The target is the transcription antitermination protein NusB from Gammaproteobacteria.

Target sequence: MNASNGLNPAARRKARRFALQGLYEWQLSGNPPWEIEARYRVENAMHKVDLDYFHDLLHGVPPESDALDALFTPHLDRDFAALDPVELATLRIGTFELKHRVDVPMRVVINEGIELAKTFGASESHKYINSILDQLARTLRPHELS

Starting antibody Fv, numbered sequentially along each chain: VH: EVQLVESGGGLIQPGGSLRLSCAASGFTLSDYFMSWVRQAPGKGLEWVSVILGSGYTNYADSVKGRFTISRDNSKNTLYLQMSSLRAEDTAVYYCARSERVAFAYWGQGTMVTVSS VL: DIQMTQSPFTLSASVGDRVTITCRASQSIIILLNWYQQKPGKAPKLLIYAADKLQSGVPSRFSGSESGTDFTLTISSLQPEDFATYYCQQNLRYPYTFGQGTKVEIK

Backbone model:
């Protein structure tokens, strides 16, 4: 992403949607991010996708997934093992964004996490994602509170 | 085998500009988070800047607007372009590769001295 | 910014001693605390990440622990090669910050 161009929210939303699918695949299969990305770019119409942002999520999350999990786990109301794979991928994306992408306001991270959960998750997942990301944002983004 | 080699340090006057390089081998730079960390003589460590695999960047407040982190993937080389240098920028500058959000690999550093 | 306060600043010890260095965060950093060792004229070396995880190749005499915002690096039996300066560093959020260092000197 070229910072001087500003933000393209629609292109980033598409990047998150593809990243969720890629991370879901990585979680279930262990296929490496470079293979997933190469295949997605060939098999999908990605010309309107923020490809740098997609790359950042797909490649950034797996190597630090244990640290990301440790950040959101205190806010869960259930065992970590009970998270379904969509919820897990959504929380990992949201936590990564809160931690690393300070150019994305915390309210945007939370709202996009809700939208991912509505699109791909079970009917009540978005409420659960909202609760967790909101609590986590208070820890990671104290200067943005309100 | 992961190796990081910094270069480009030296003596510069206040207000001057300097570009540091970090040649990476044994891995592809764009697959990792890379940082610059500095250490003033006799002092502790200070994080300066990071570049993510995507090219997204962040900076310490003390250097924001004066320093630019970048990379050239064809040369597998990380850069720190420094401008409007001040005496307090005098330090050894290290490049570091993150692993599990820790700085697991470090170069040996290059010295920048800002003095009249 | 998250401030990291180390104690002691300087520590004198003999080979074989148990050494304990403390780092306090100004606010919660959960477990996102790393420990580094630095010898004069050398780059820092990662010892411990995520509060208590031992980096590959680091001797088992090094260990880390945490209680709230207090973090501890322990060397169970100090060796001659352990005389160095030790830094803690938080990686919860930018800017990443280091403690001011603890120099471990030969008694």

All structures and outcomes here are computed predictions of the interface, and none is a laboratory measurement.

Round 1 makes the replacement VH Y56N, and predicted affinity falls sharply. In the starting design, this CDR-H2 tyrosine lies against R101 and D103 in a target loop. With asparagine, the antibody cannot be placed on NusB with confidence. A short amide probably cannot cover the loop as a broad aromatic ring does. The starting sequence remains the working design.

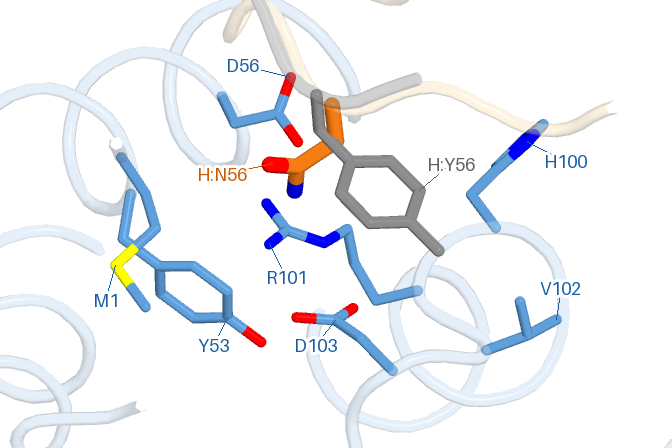
VH Y56N near target R101, V102 and D103, with the old side chain in gray, the new one in orange and target residues in blue. Each close-up shows one of several predicted models, with close polar atoms joined by dashes; the text follows the consensus of the predictions, so the two can differ.

Round 2 tries VH L52N, also in CDR-H2, and the modelled interaction gets much weaker. The leucine rests against D56 on a target helix, while the asparagine variant has no dependable binding geometry. Although an amide can hydrogen-bond to aspartate, the result suggests that nonpolar bulk is more useful here. The leucine stays.

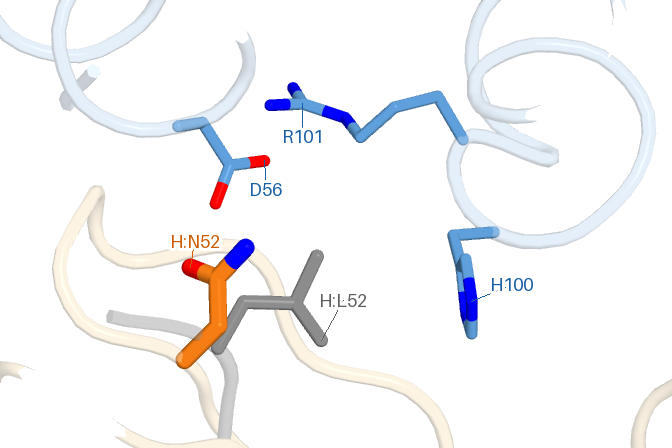
VH L52N beside target D56, H100 and R101.

Round 3 combines VH F33W/Y56V/R100N and ranks far lower. VH F33, in CDR-H1, sits against target G60, F96 and H100, where tryptophan may be too large. Valine removes the ring from VH 56, and asparagine replaces a CDR-H3 arginine that only grazes target P63. The complex is too uncertain to show which change does the harm, and all are dropped.

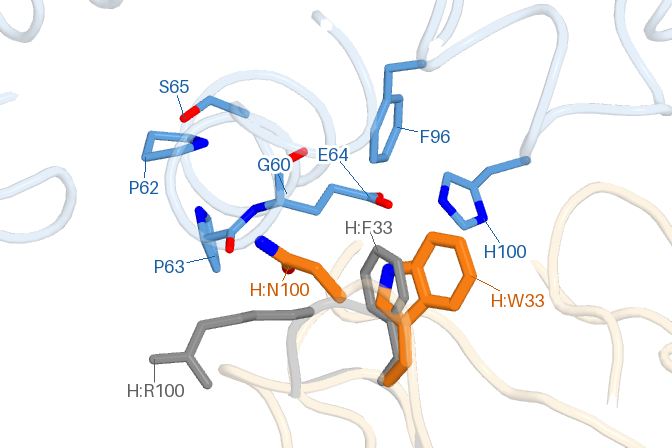
VH F33W/R100N with target G60, P63, F96 and H100.

Round 4, VH F33V/V101G with VL Y94I, is far inferior by the score, and its placement is unreliable. The replacements remove the VH 33 ring, the CDR-H3 valine side chain that meets target E64 and A67, and a CDR-L3 tyrosine that both leans on and hydrogen-bonds to target H100. Lost surface and the lost hydroxyl are plausible causes, but their effects cannot be separated. The working design is unchanged.

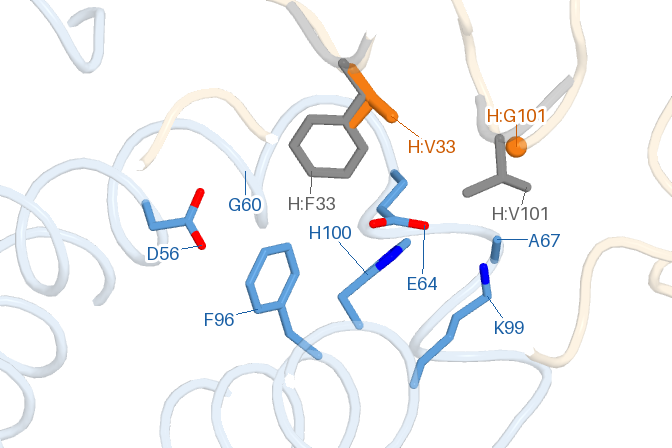
VH F33V/V101G among target G60, E64, A67, F96 and H100.

In round 5, VL Y96R brings a large decrease in predicted affinity. This CDR-L3 tyrosine only brushes target K99 and H100, yet the arginine variant yields no trustworthy complex. A positive charge next to the target lysine may be unfavorable, or the ring may support the neighboring antibody loops. The tyrosine is kept.

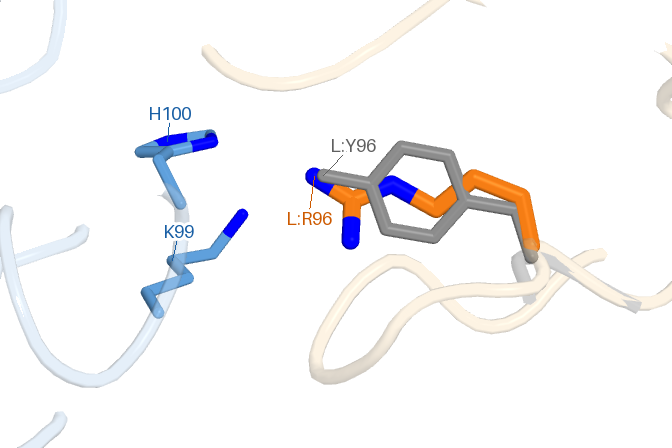
VL Y96R next to target K99 and H100.

Round 6 pairs VH L52Y with VL I30G/L32F, and the variant ranks much lower. In CDR-L1, I30 covers target L71 and T139, and L32 also meets L71. Glycine strips away part of this hydrophobic contact, while larger rings arrive at VL 32 and at VH 52, beside target D56. With no reliable arrangement to inspect, no single replacement can be blamed, and none is retained.

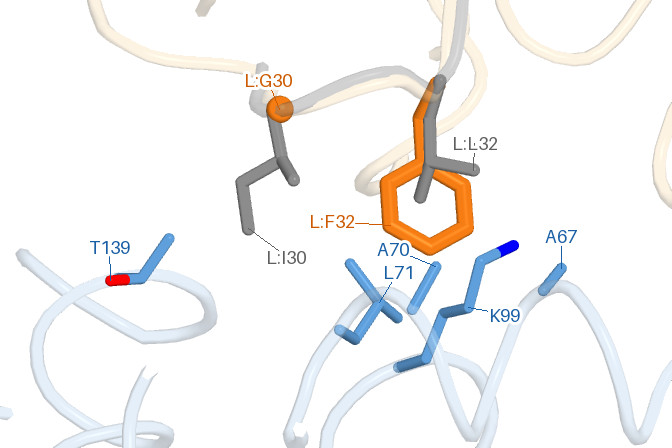
VL I30G/L32F around target A70, L71, K99 and T139.

Round 7 introduces VH F33H/L52F with VL N91D, and predicted affinity rises. VH H33 keeps the contact with target F96 but gives up G60 and H100. VH F52 still meets target D56 and now reaches H100, so the larger nonpolar side chain may take over ground that position 33 leaves. VL D91, in CDR-L3, preserves the backbone hydrogen bond to target K99, and its negative charge could suit that lysine. The unchanged VH Y56 also gains a hydrogen bond to the backbone of target H100. The credit belongs to the set, which becomes the working design.

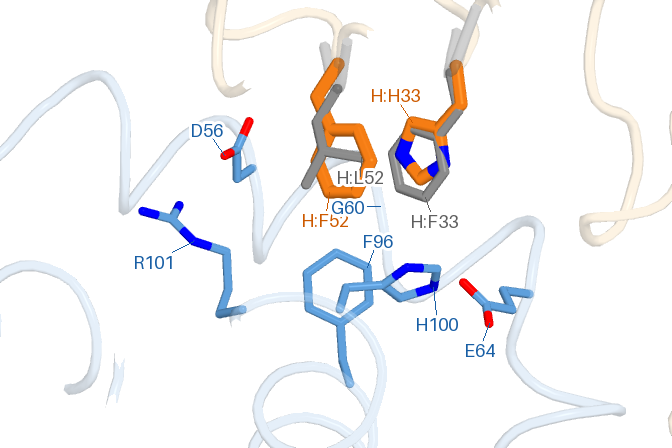
VH F33H/L52F with target D56, G60, F96 and H100.

Round 8 tests VL I30G alone, and the modelled interaction weakens greatly. The isoleucine contacts target L71 in the working design, and without it the antibody has no well-defined position. This isolates one replacement from round 6 and suggests that hydrophobic cover over L71 matters, though glycine may also loosen CDR-L1. The isoleucine stays.

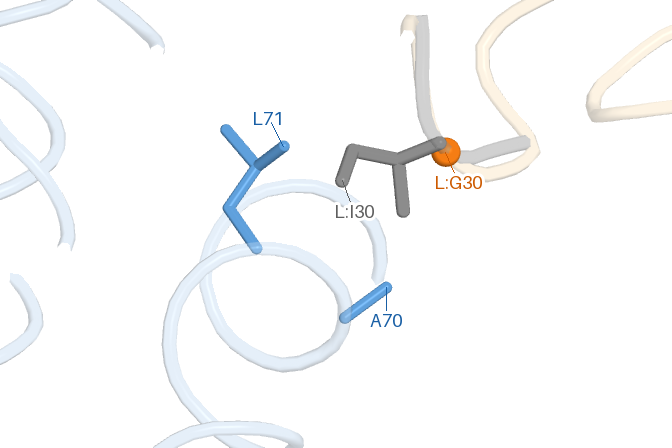
VL I30G near target A70 and L71.

Round 9 brings VH Y56F together with VL L32F/R93K, and predicted affinity drops steeply. VH F56 lies along target R101, V102 and D103, but lacks the tyrosine's hydrogen bonds to the backbone of H100 and V102. VH F52 picks up target R101. VL F32 spreads from target L71 to A67 and K99, while VL I30 loses L71, perhaps crowded out by the ring. In CDR-L3, K93 keeps the arginine's hydrogen bond to the target T139 backbone and its contact with L140, but no longer reaches P142. The added contacts apparently do not make up for the lost ones, although no loss is tested separately. The round 7 design stands.

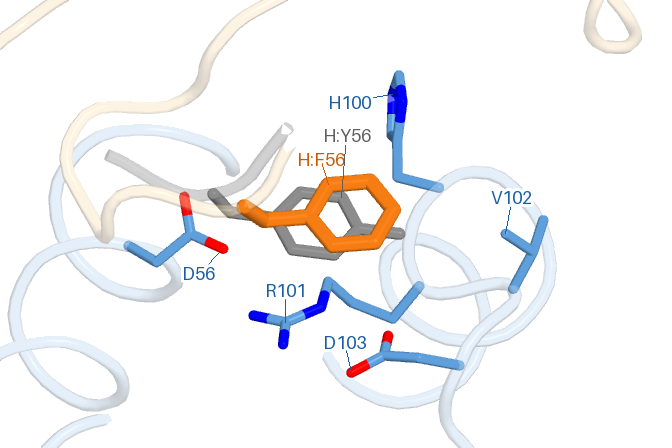
VH Y56F against target H100, R101, V102 and D103.

With VL D91A, round 10 ranks far lower and gives no credible docking arrangement. The aspartate's link to target K99 is a backbone hydrogen bond, which alanine could in principle preserve, so the contacts do not explain the result. Asparagine and aspartate both support a modelled complex, hinting that a short polar side chain helps shape CDR-L3. The aspartate is retained.

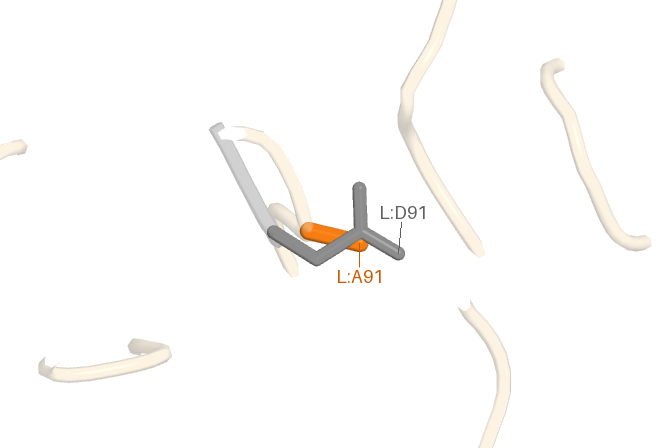
VL D91A, with no target residue close enough to be drawn.

Round 11 makes VH T57S, and the variant is superior by the score. Neither threonine nor serine touches the target consistently, so there is no direct contact to account for the gain. Removing a methyl group next to VH Y56 might let CDR-H2 settle differently. The serine joins the working design.

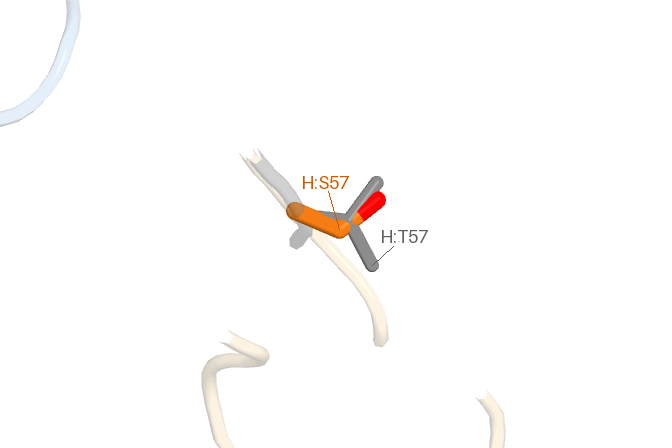
VH T57S, with no target residue near enough to appear.

In round 12, VH V101D increases predicted affinity. The valine lies against target E64, and the aspartate keeps that contact while forming a salt bridge with target K99. It also brings a negative charge close to E64, but the attraction to the lysine seems to outweigh that repulsion. The replacement is carried forward.

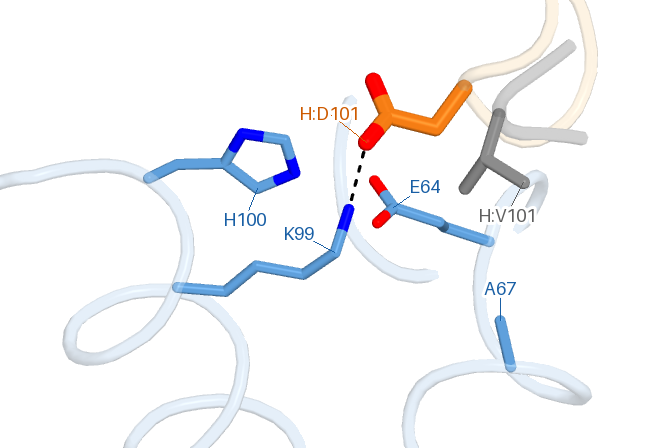
VH V101D with target E64, A67, K99 and H100.

Round 13 tries VH N58K, and the modelled interaction becomes far weaker. This CDR-H2 asparagine makes only glancing contact with target V102, and the lysine variant cannot be positioned reliably. So light a contact explains little, though a long, positive side chain may fit poorly by the target loop that carries R101. The asparagine stays.

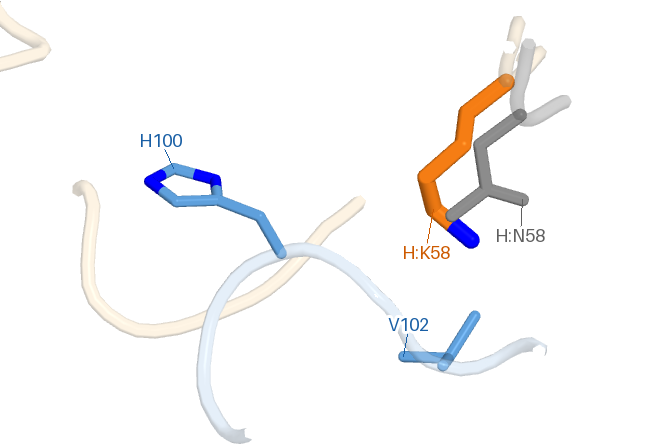
VH N58K near target H100 and V102.

Round 14 combines VH F52Q/G53S with VL L92Y and is much inferior by the score, leaving the binding mode unresolved. Glutamine removes a ring that by now spans target D56, F96 and H100, echoing the polar replacement of round 2. Serine adds a side chain where the CDR-H2 glycine passes close to target H55 and D56. Tyrosine enlarges a CDR-L3 leucine that rests on target L140. Any of these could contribute, and the round 12 design stands.

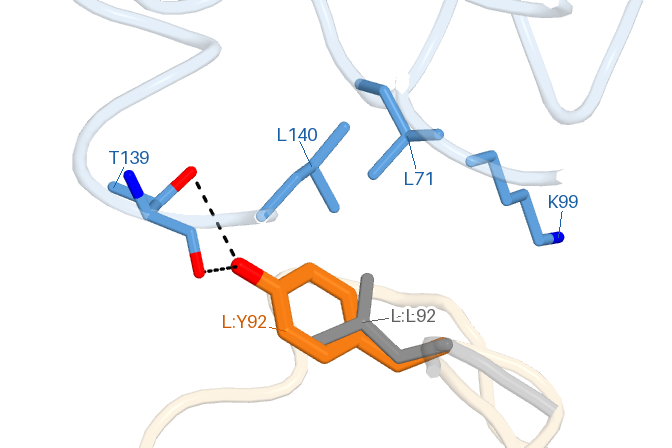
VL L92Y among target L71, K99, T139 and L140.

Round 15 makes VH R100K/D101H with VL R93I, and the modelled interaction gets stronger. VH K100 settles against target P63, which the arginine only skims. VH H101 gives up the salt bridge to target K99, but it also removes the like charge beside E64 and contacts both E64 and A67. VL I93 loses the hydrogen bond to the target T139 backbone while keeping L140 and P142, nonpolar neighbors that suit isoleucine. Elsewhere, VL I30 gains target T139, VL L32 gains K99 and VL L92 gains L71. A closer overall fit may compensate for the lost polar bonds, though no replacement can be credited individually. All are kept.

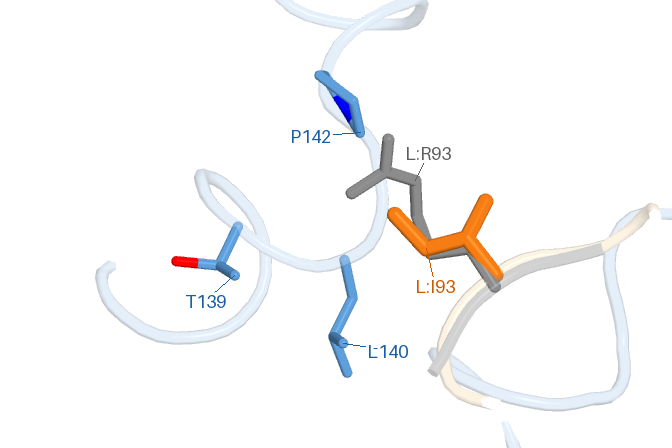
VL R93I beside target T139, L140 and P142.

The round 15 design is the best of the run, ranking far higher than the start, with a confidently predicted interface. Relative to the starting sequence, it carries VH F33H/L52F/T57S/R100K/V101H and VL N91D/R93I.

Final design: VH: EVQLVESGGGLIQPGGSLRLSCAASGFTLSDYHMSWVRQAPGKGLEWVSVIFGSGYSNYADSVKGRFTISRDNSKNTLYLQMSSLRAEDTAVYYCARSEKHAFAYWGQGTMVTVSS VL: DIQMTQSPFTLSASVGDRVTITCRASQSIIILLNWYQQKPGKAPKLLIYAADKLQSGVPSRFSGSESGTDFTLTISSLQPEDFATYYCQQDLIYPYTFGQGTKVEIK

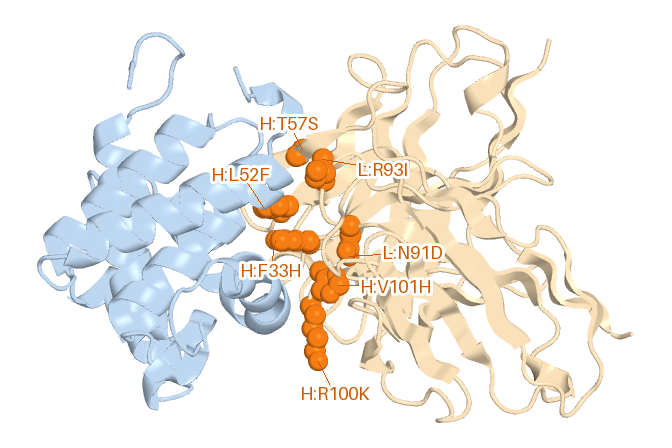
The whole final complex, with NusB in pale blue, the antibody in pale orange and the side chains that differ from the start as orange spheres.

The predictions favor a binder that surrounds target K99 through D103 with rings and hydrogen-bonding groups. That means tyrosine at VH 56 for the loop and its backbone, tyrosines at VL 94 and 96 for target H100 and K99, and a short polar residue at VL 91. VH 52 suits a nonpolar side chain, with phenylalanine alongside VH H33 covering target F96, while VH S54 hydrogen-bonds to target D56.

On the patch formed by target A70, L71, L140 and P142, the favored residues are aliphatic: isoleucine at VL 30, 31 and 93, and leucine at VL 32 and 92. VH 101 is more flexible, accepting aspartate that pairs with target K99 or, together with VH K100 and VL I93, histidine against target E64 and A67.

The predictions argue against asparagine at VH 52 or 56, glycine at VL 30, alanine at VL 91, and long positive side chains at VH 58 or VL 96, even though those last positions make little contact when tested. Larger rings at VH 33, VL 32 and VL 92 appear only in lower-ranking combinations, so the case against them is less certain.